# Minibinder variants against a Hyphomicrobiales response regulator

The target is a response regulator from Hyphomicrobiales.

Target sequence: MAVFVIEDDEAVRDALVILLSQFGHQVSGYPDAESFLTDVLPGEDDVVLIDLGLPGLPGNQLLRWLNALAAPPRVVVISGQSQSAILDAMRDFSAVPVLRKPLTVGSLSAVL

Starting binder sequence: LAGESIAELQRQLRFNRAAIRLLRDMIRANPGGKSATSRRAHRKLVRDIAALERELARRSVPQ

Predicted complex (target, then binder):
Amino acid sequence: MAVFVIEDDEAVRDALVILLSQFGHQVSGYPDAESFLTDVLPGEDDVVLIDLGLPGLPGNQLLRWLNALAAPPRVVVISGQSQSAILDAMRDFSAVPVLRKPLTVGSLSAVL
Amino acid sequence: LAGESIAELQRQLRFNRAAIRLLRDMIRANPGGKSATSRRAHRKLVRDIAALERELARRSVPQ
């Protein structure tokens, strides 16, 4: 199992990579969806953590696209947006876990 | 590429081709300069797809 982190904030991204690696996961971090798409081959046993507030390709569009793959990975959404903005972005994705920033060891470990 | 199985290369090729379609749609929806990151990623995927196709062809044609 590999974990892919897509987060544009370098400090948040680096902290997530370090923390998830300490849990024993194989972790890769990306600043945007586009860099992720060019460097990866996620499988159905892998996890992708996606920030909704990405520059360029929106996080919810990447989520929709990943779910349409023949063998989709597990997706977890992370967001610092308001509850109403999250509900709007996620209205078509009722089964996808959402973690609100600020993230904690407890909340991250619970979804993995 | 040299360490990957044919099945792994084919899976990567399928993924990259699907990713190119996503990036192309993003570029078309955002004409002008708003899709620079997507255009850059698209160019990289074009190169990577060509490399994968060459390697698969090399393995399928004995010399």

Every structure and outcome here comes from computational prediction, and none from an assay.

1. The first variant makes A18L in the starting binder, which serves as the parent until a variant outranks it. In the binder's first helix, Ala18 rests against target Trp65. What follows for predicted binding is a large impairment. The variant cannot be placed on the target with confidence, which suggests that leucine needs more room than the indole ring leaves.

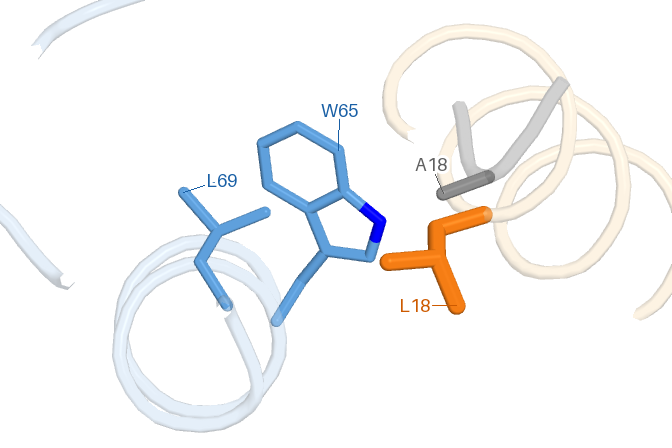
A18L beside target Trp65 and Leu69, with the old side chain in gray, the new one in orange and target residues in blue. Each close-up shows one of several predicted models, with close polar atoms joined by dashes; the text follows the consensus of the predictions, so the two can differ.

2. A18W replaces the same alanine, whose methyl group meets target Trp65, with a tryptophan. Per the model, this edit probably lowers affinity by a wide margin. No reliable complex emerges. Aromatic rings can stack, but a gap that suits alanine is probably too narrow for either leucine or tryptophan.

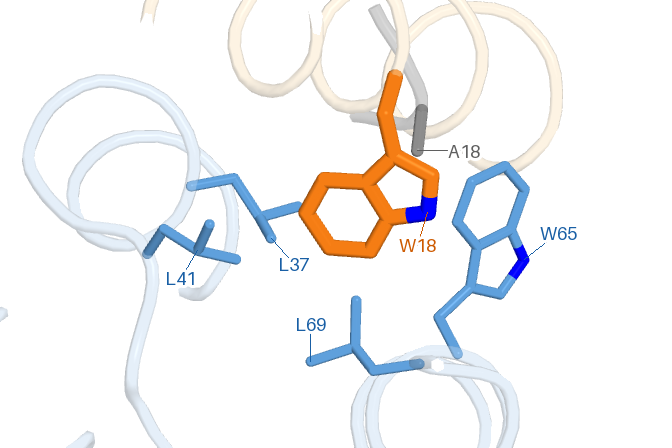
A18W with target Leu37, Leu41, Trp65 and Leu69.

3. A41R puts a long, positive side chain in the binder's second helix, where Ala41 lies against target Glu34. Swapping in arginine is expected to leave a much weaker binder. The model finds no dependable binding mode. The charges are complementary, but the helix may sit too close to the target here to accommodate arginine.

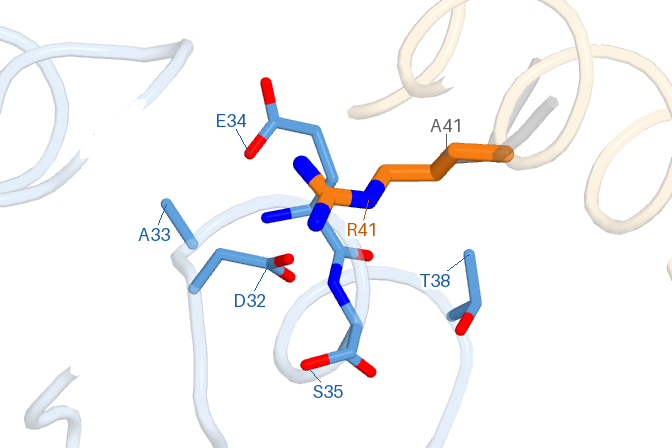
A41R laid onto the parent's pose, with target Asp32, Glu34 and Thr38 among the residues drawn.

4. L22E introduces an acid in the first helix, where Leu22 contacts target Leu57 and Trp65. Our calculations indicate that the edit strongly disfavors complex formation. The binder's placement becomes uncertain. A likely reason is the cost of stripping water from a carboxylate to bury it among nonpolar side chains.

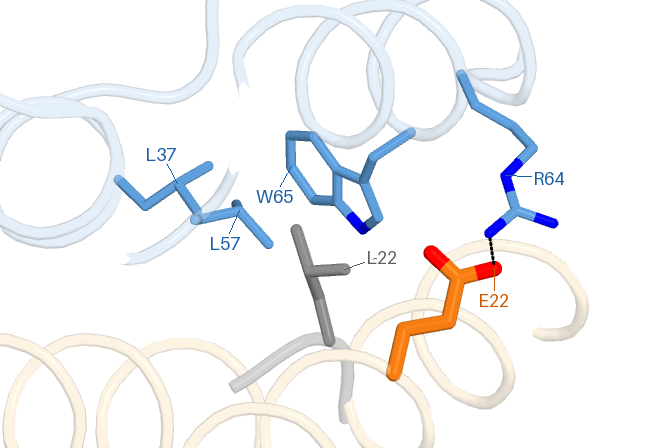
L22E with target Leu37, Leu57, Arg64 and Trp65.

5. The binder is changed by L45F, at a second-helix leucine that leans on target Thr38. The predicted consequence is severely impaired binding. There is no trustworthy complex to inspect, but hydrophobicity alone seems insufficient: a rigid, flat ring may not fit where the branched leucine does.

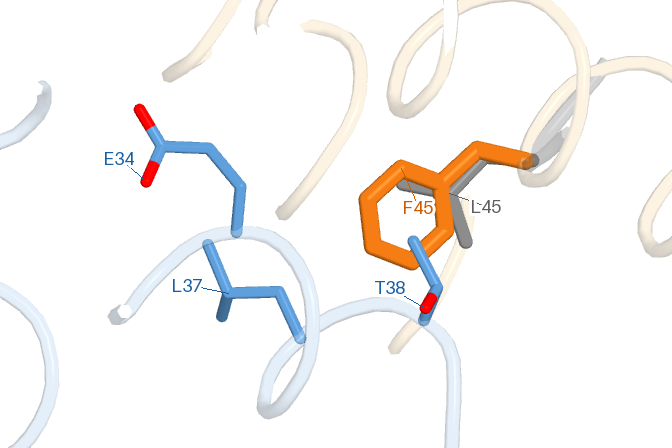
L45F superimposed on the parent's pose, with target Glu34, Leu37 and Thr38.

6. E4M alters a loop near the binder's N-terminus, where Glu4 has no stable contact with the target. Per the model, it probably boosts affinity. Met4 makes no lasting contact either, so the contacts do not explain the gain. E4M is carried forward, and this variant becomes the parent.

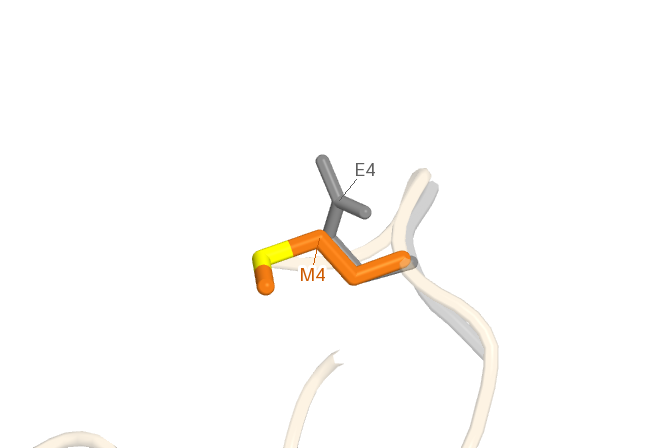
E4M, with no target residue near enough to be drawn.

7. D48N turns an acid into an amide in the second helix, where Asp48 only grazes target Thr38. Swapping in asparagine is predicted to give a far weaker binder than the parent. Asn48 hydrogen-bonds to the backbone of Thr38, and binder Arg11 gains a bond to the backbone of target Pro42. Meanwhile, target Val40 loses both its backbone bond to binder Gln12 and its packing with binder Phe15. The new bonds may come with a less favorable seating of the first helix.

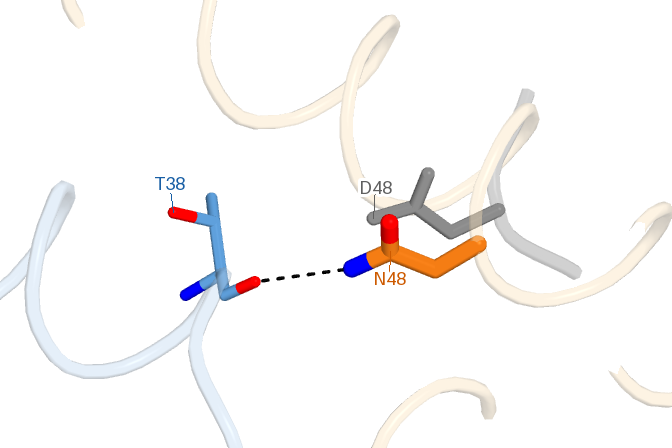
D48N with target Thr38.

8. Q12H edits the first helix, where Gln12 hydrogen-bonds to the backbone of target Val40 and rests on target Leu41. Our calculations indicate that it disfavors complex formation. His12 keeps the Leu41 contact, but the hydrogen bond disappears and binder Phe15 no longer meets Val40. The stiffer imidazole side chain may adapt poorly to this target loop.

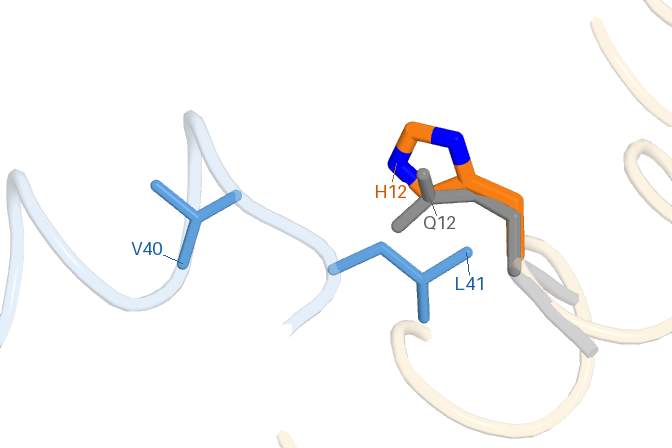
Q12H with target Val40 and Leu41.

9. The binder is again changed by A18W, this time in the parent carrying E4M, where Ala18 still faces target Trp65. What follows in the prediction is a steep loss of binding. Once more no credible complex forms, so the presumed crowding at Trp65 appears to persist despite the distant loop edit.

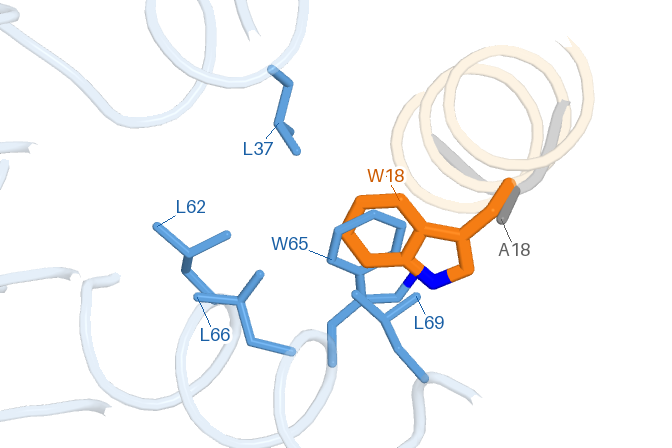
A18W laid onto the parent's pose, with target Leu37, Leu62, Trp65, Leu66 and Leu69.

10. L22I exchanges the leucine touching target Leu57 and Trp65 for its isomer. Per the model, this probably lowers affinity sharply. The binder has no well-defined position on the target. Isoleucine branches closer to the backbone and may not fill the same space. Taken with L22E, this suggests that the site needs leucine's shape as well as its nonpolar character.

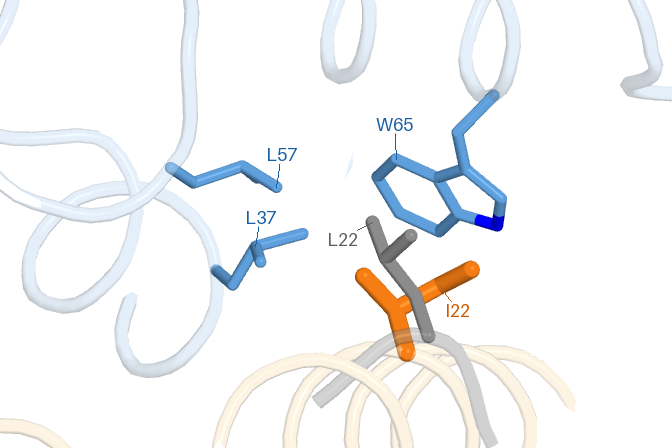
L22I with target Leu37, Leu57 and Trp65.

11. F15S puts serine in place of a first-helix ring that nestles among target Val40, Leu41, Pro42, Trp65 and Leu69. The swap is expected to leave a much weaker binder. No reliable bound arrangement is found. A small hydroxyl side chain presumably leaves this hydrophobic pocket, between a target loop and helix, unfilled.

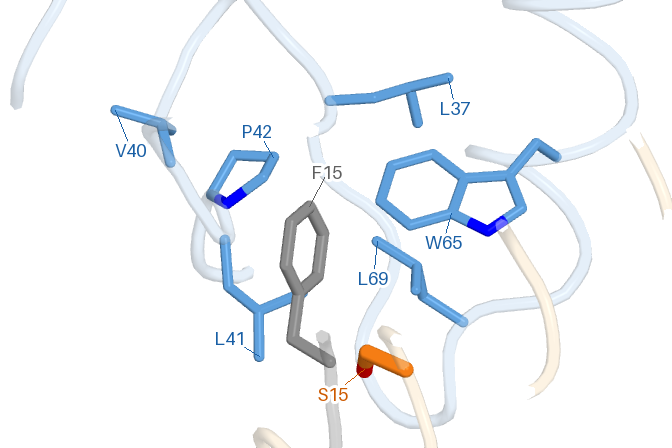
F15S with target Leu37, Val40, Leu41, Pro42, Trp65 and Leu69.

12. L45K places a flexible, charged side chain where binder Leu45 meets target Thr38. Our calculations indicate that it heavily disfavors complex formation. The model cannot settle on a docking. Lysine and phenylalanine both fare badly here despite their different chemistry, which points to a need for compact aliphatic packing.

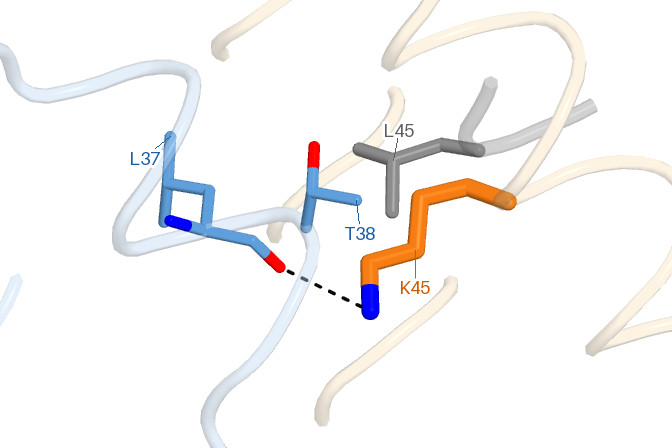
L45K with target Leu37 and Thr38.

13. The binder is changed by S38R, at a second-helix serine that hydrogen-bonds to target Glu34. Predicted binding is greatly impaired. Arg38 lies along Glu34, forms a salt bridge with it and bonds to the backbone of target Gly56. Binder Lys34 also pairs with target Asp32, and binder Met26 reaches Glu34. However, binder Leu22 trades target Leu57 for Leu37, binder Leu23 loses Leu37, and binder Gln12 loses its bond to target Val40. Accommodating arginine seems to disturb the first helix at a cost the salt bridges do not repay.

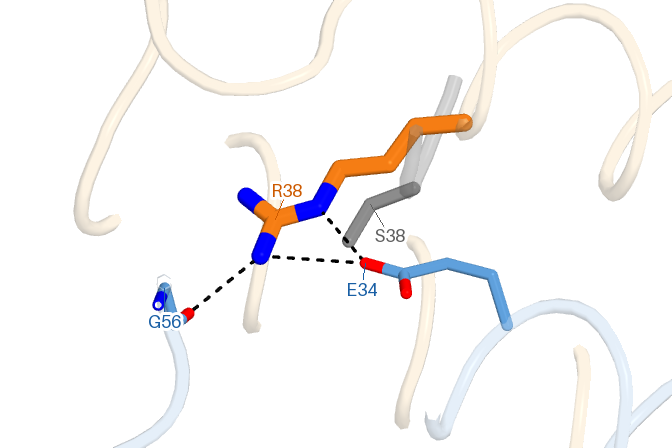
S38R with target Glu34 and Gly56.

14. M26F sits late in the first helix, where Met26 touches the target loop at Gly56 and Leu57. Per the model, it probably raises affinity. Phe26 keeps those contacts and extends to target Pro58, while binder Ser38 adds packing against target Glu34. The broad ring plausibly covers the loop better, since aromatic faces pair well with glycine and proline. The parent now carries E4M+M26F.

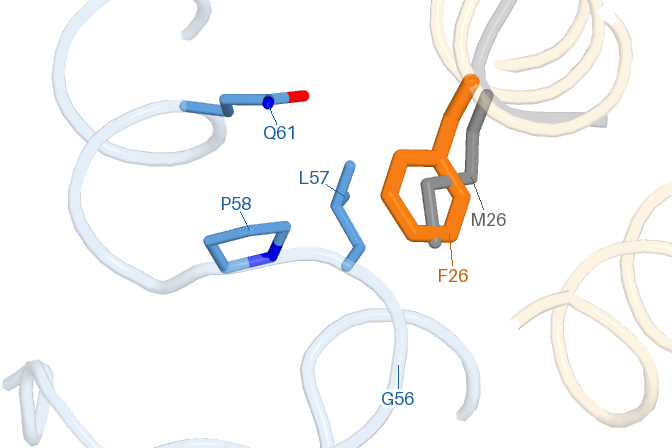
M26F with target Gly56, Leu57, Pro58 and Gln61.

15. Q12R replaces the glutamine that bonds to the backbone of target Val40 and touches Leu41. Swapping in arginine is predicted to leave an about equally good binder, and the parent keeps Gln12. Arg12 retains Leu41, but the hydrogen bond and binder Phe15's contact with Val40 are gone. Q12H shows the same losses in the earlier parent, so they alone do not explain its decline. A long, flexible side chain may suit Leu41 better than a ring does.

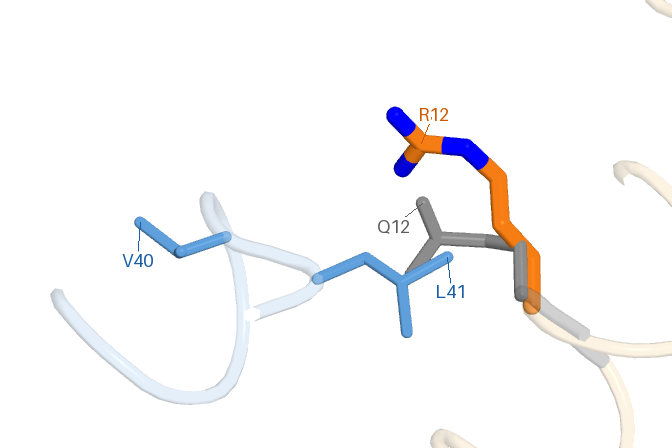
Q12R with target Val40 and Leu41.

16. S38P puts proline early in the second helix, where Ser38 both hydrogen-bonds to and presses against target Glu34. Our calculations indicate that the edit disfavors complex formation. Pro38 keeps the packing without the bond, while binder Lys44 gains a bond to the backbone of target Thr38. With arginine also unfavorable, the position seems to prefer a small hydrogen-bond donor.

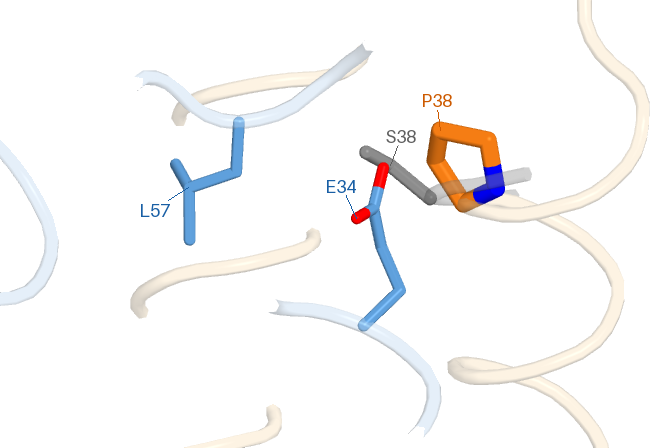
S38P with target Glu34 and Leu57.

17. The binder is changed by L23R, at a first-helix leucine in contact with target Leu37. What follows for modelled binding is a major impairment. The variant has no convincing placement on the target, probably because a charged guanidinium group disrupts the nonpolar contact between leucines.

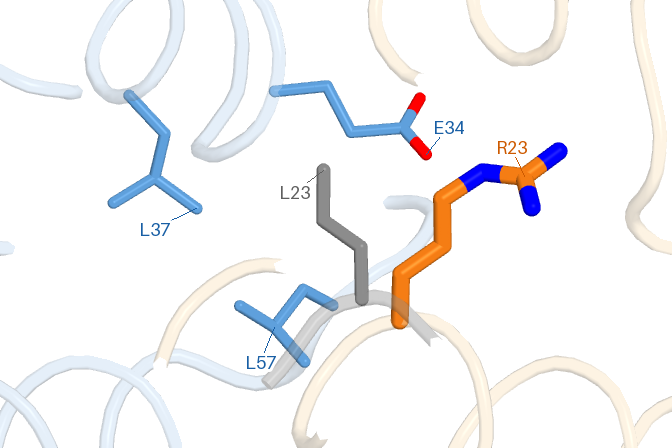
L23R with target Glu34, Leu37 and Leu57.

18. H42Y changes a second-helix histidine that makes no consistent contact with the target. Per the model, it probably leaves affinity about the same. Tyr42 does not engage the target steadily either, as expected for a position outside the interface, and the edit is not kept.

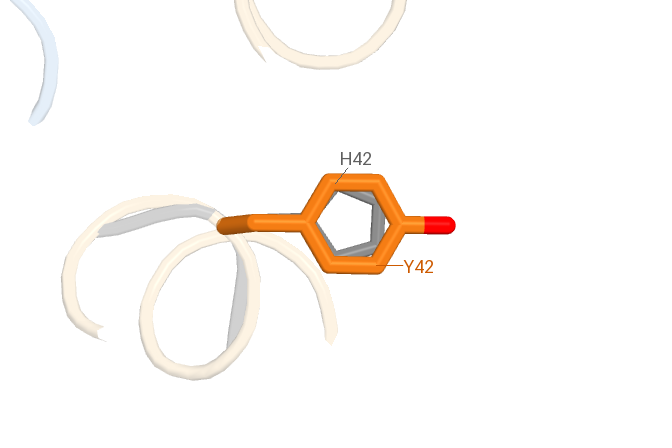
H42Y, with no target residue close enough to appear.

The best design overall is E4M+M26F, which ranks far above the starting binder in predicted binding and has a confidently modelled interface.

Final binder sequence: LAGMSIAELQRQLRFNRAAIRLLRDFIRANPGGKSATSRRAHRKLVRDIAALERELARRSVPQ

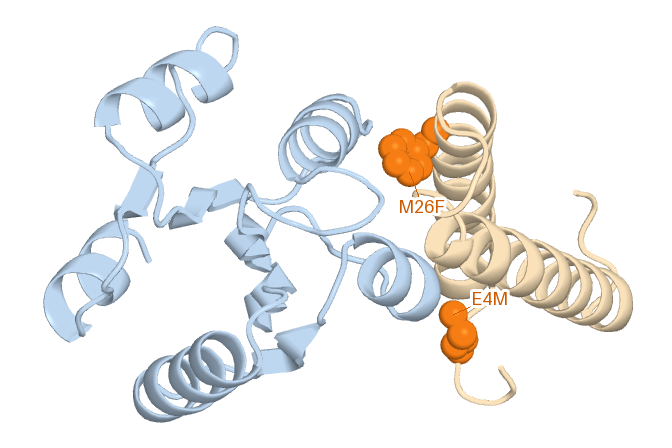
The whole final complex, with the target in pale blue, the binder in pale orange and the side chains changed by E4M+M26F as orange spheres.

The predictions favor a binder whose first helix lays a closely fitted nonpolar face over target Leu37, Leu57 and Trp65. That means a large ring at binder position 15, reaching the pocket from target Val40 to Leu69, a small residue at 18 against Trp65, and leucines at 22 and 23. Phenylalanine is preferred to methionine at 26, where it covers the target loop from Gly56 to Pro58. Binder Ala19 also belongs to this face, though no variant tests it.

On the second helix, the predictions favor small residues opposite target Glu34, namely a hydrogen-bonding Ser38 and Ala41, with Leu45 against target Thr38 and Asp48 retained nearby. Binder Arg11 and Gln12 bond to the backbone of target Pro42 and Val40 respectively, although arginine serves about as well at 12. Methionine is favored at binder position 4 for reasons the contacts do not reveal.

The predictions argue against added bulk at binder positions 18, 38 and 41, proline at 38, histidine at 12, and charge at 22, 23 and 45. Even the nonpolar replacements tried at 22 and 45 are costly. Extra hydrogen bonds and salt bridges bring no predicted benefit in the variants where the first helix also loses contacts, so the fit of that helix deserves priority.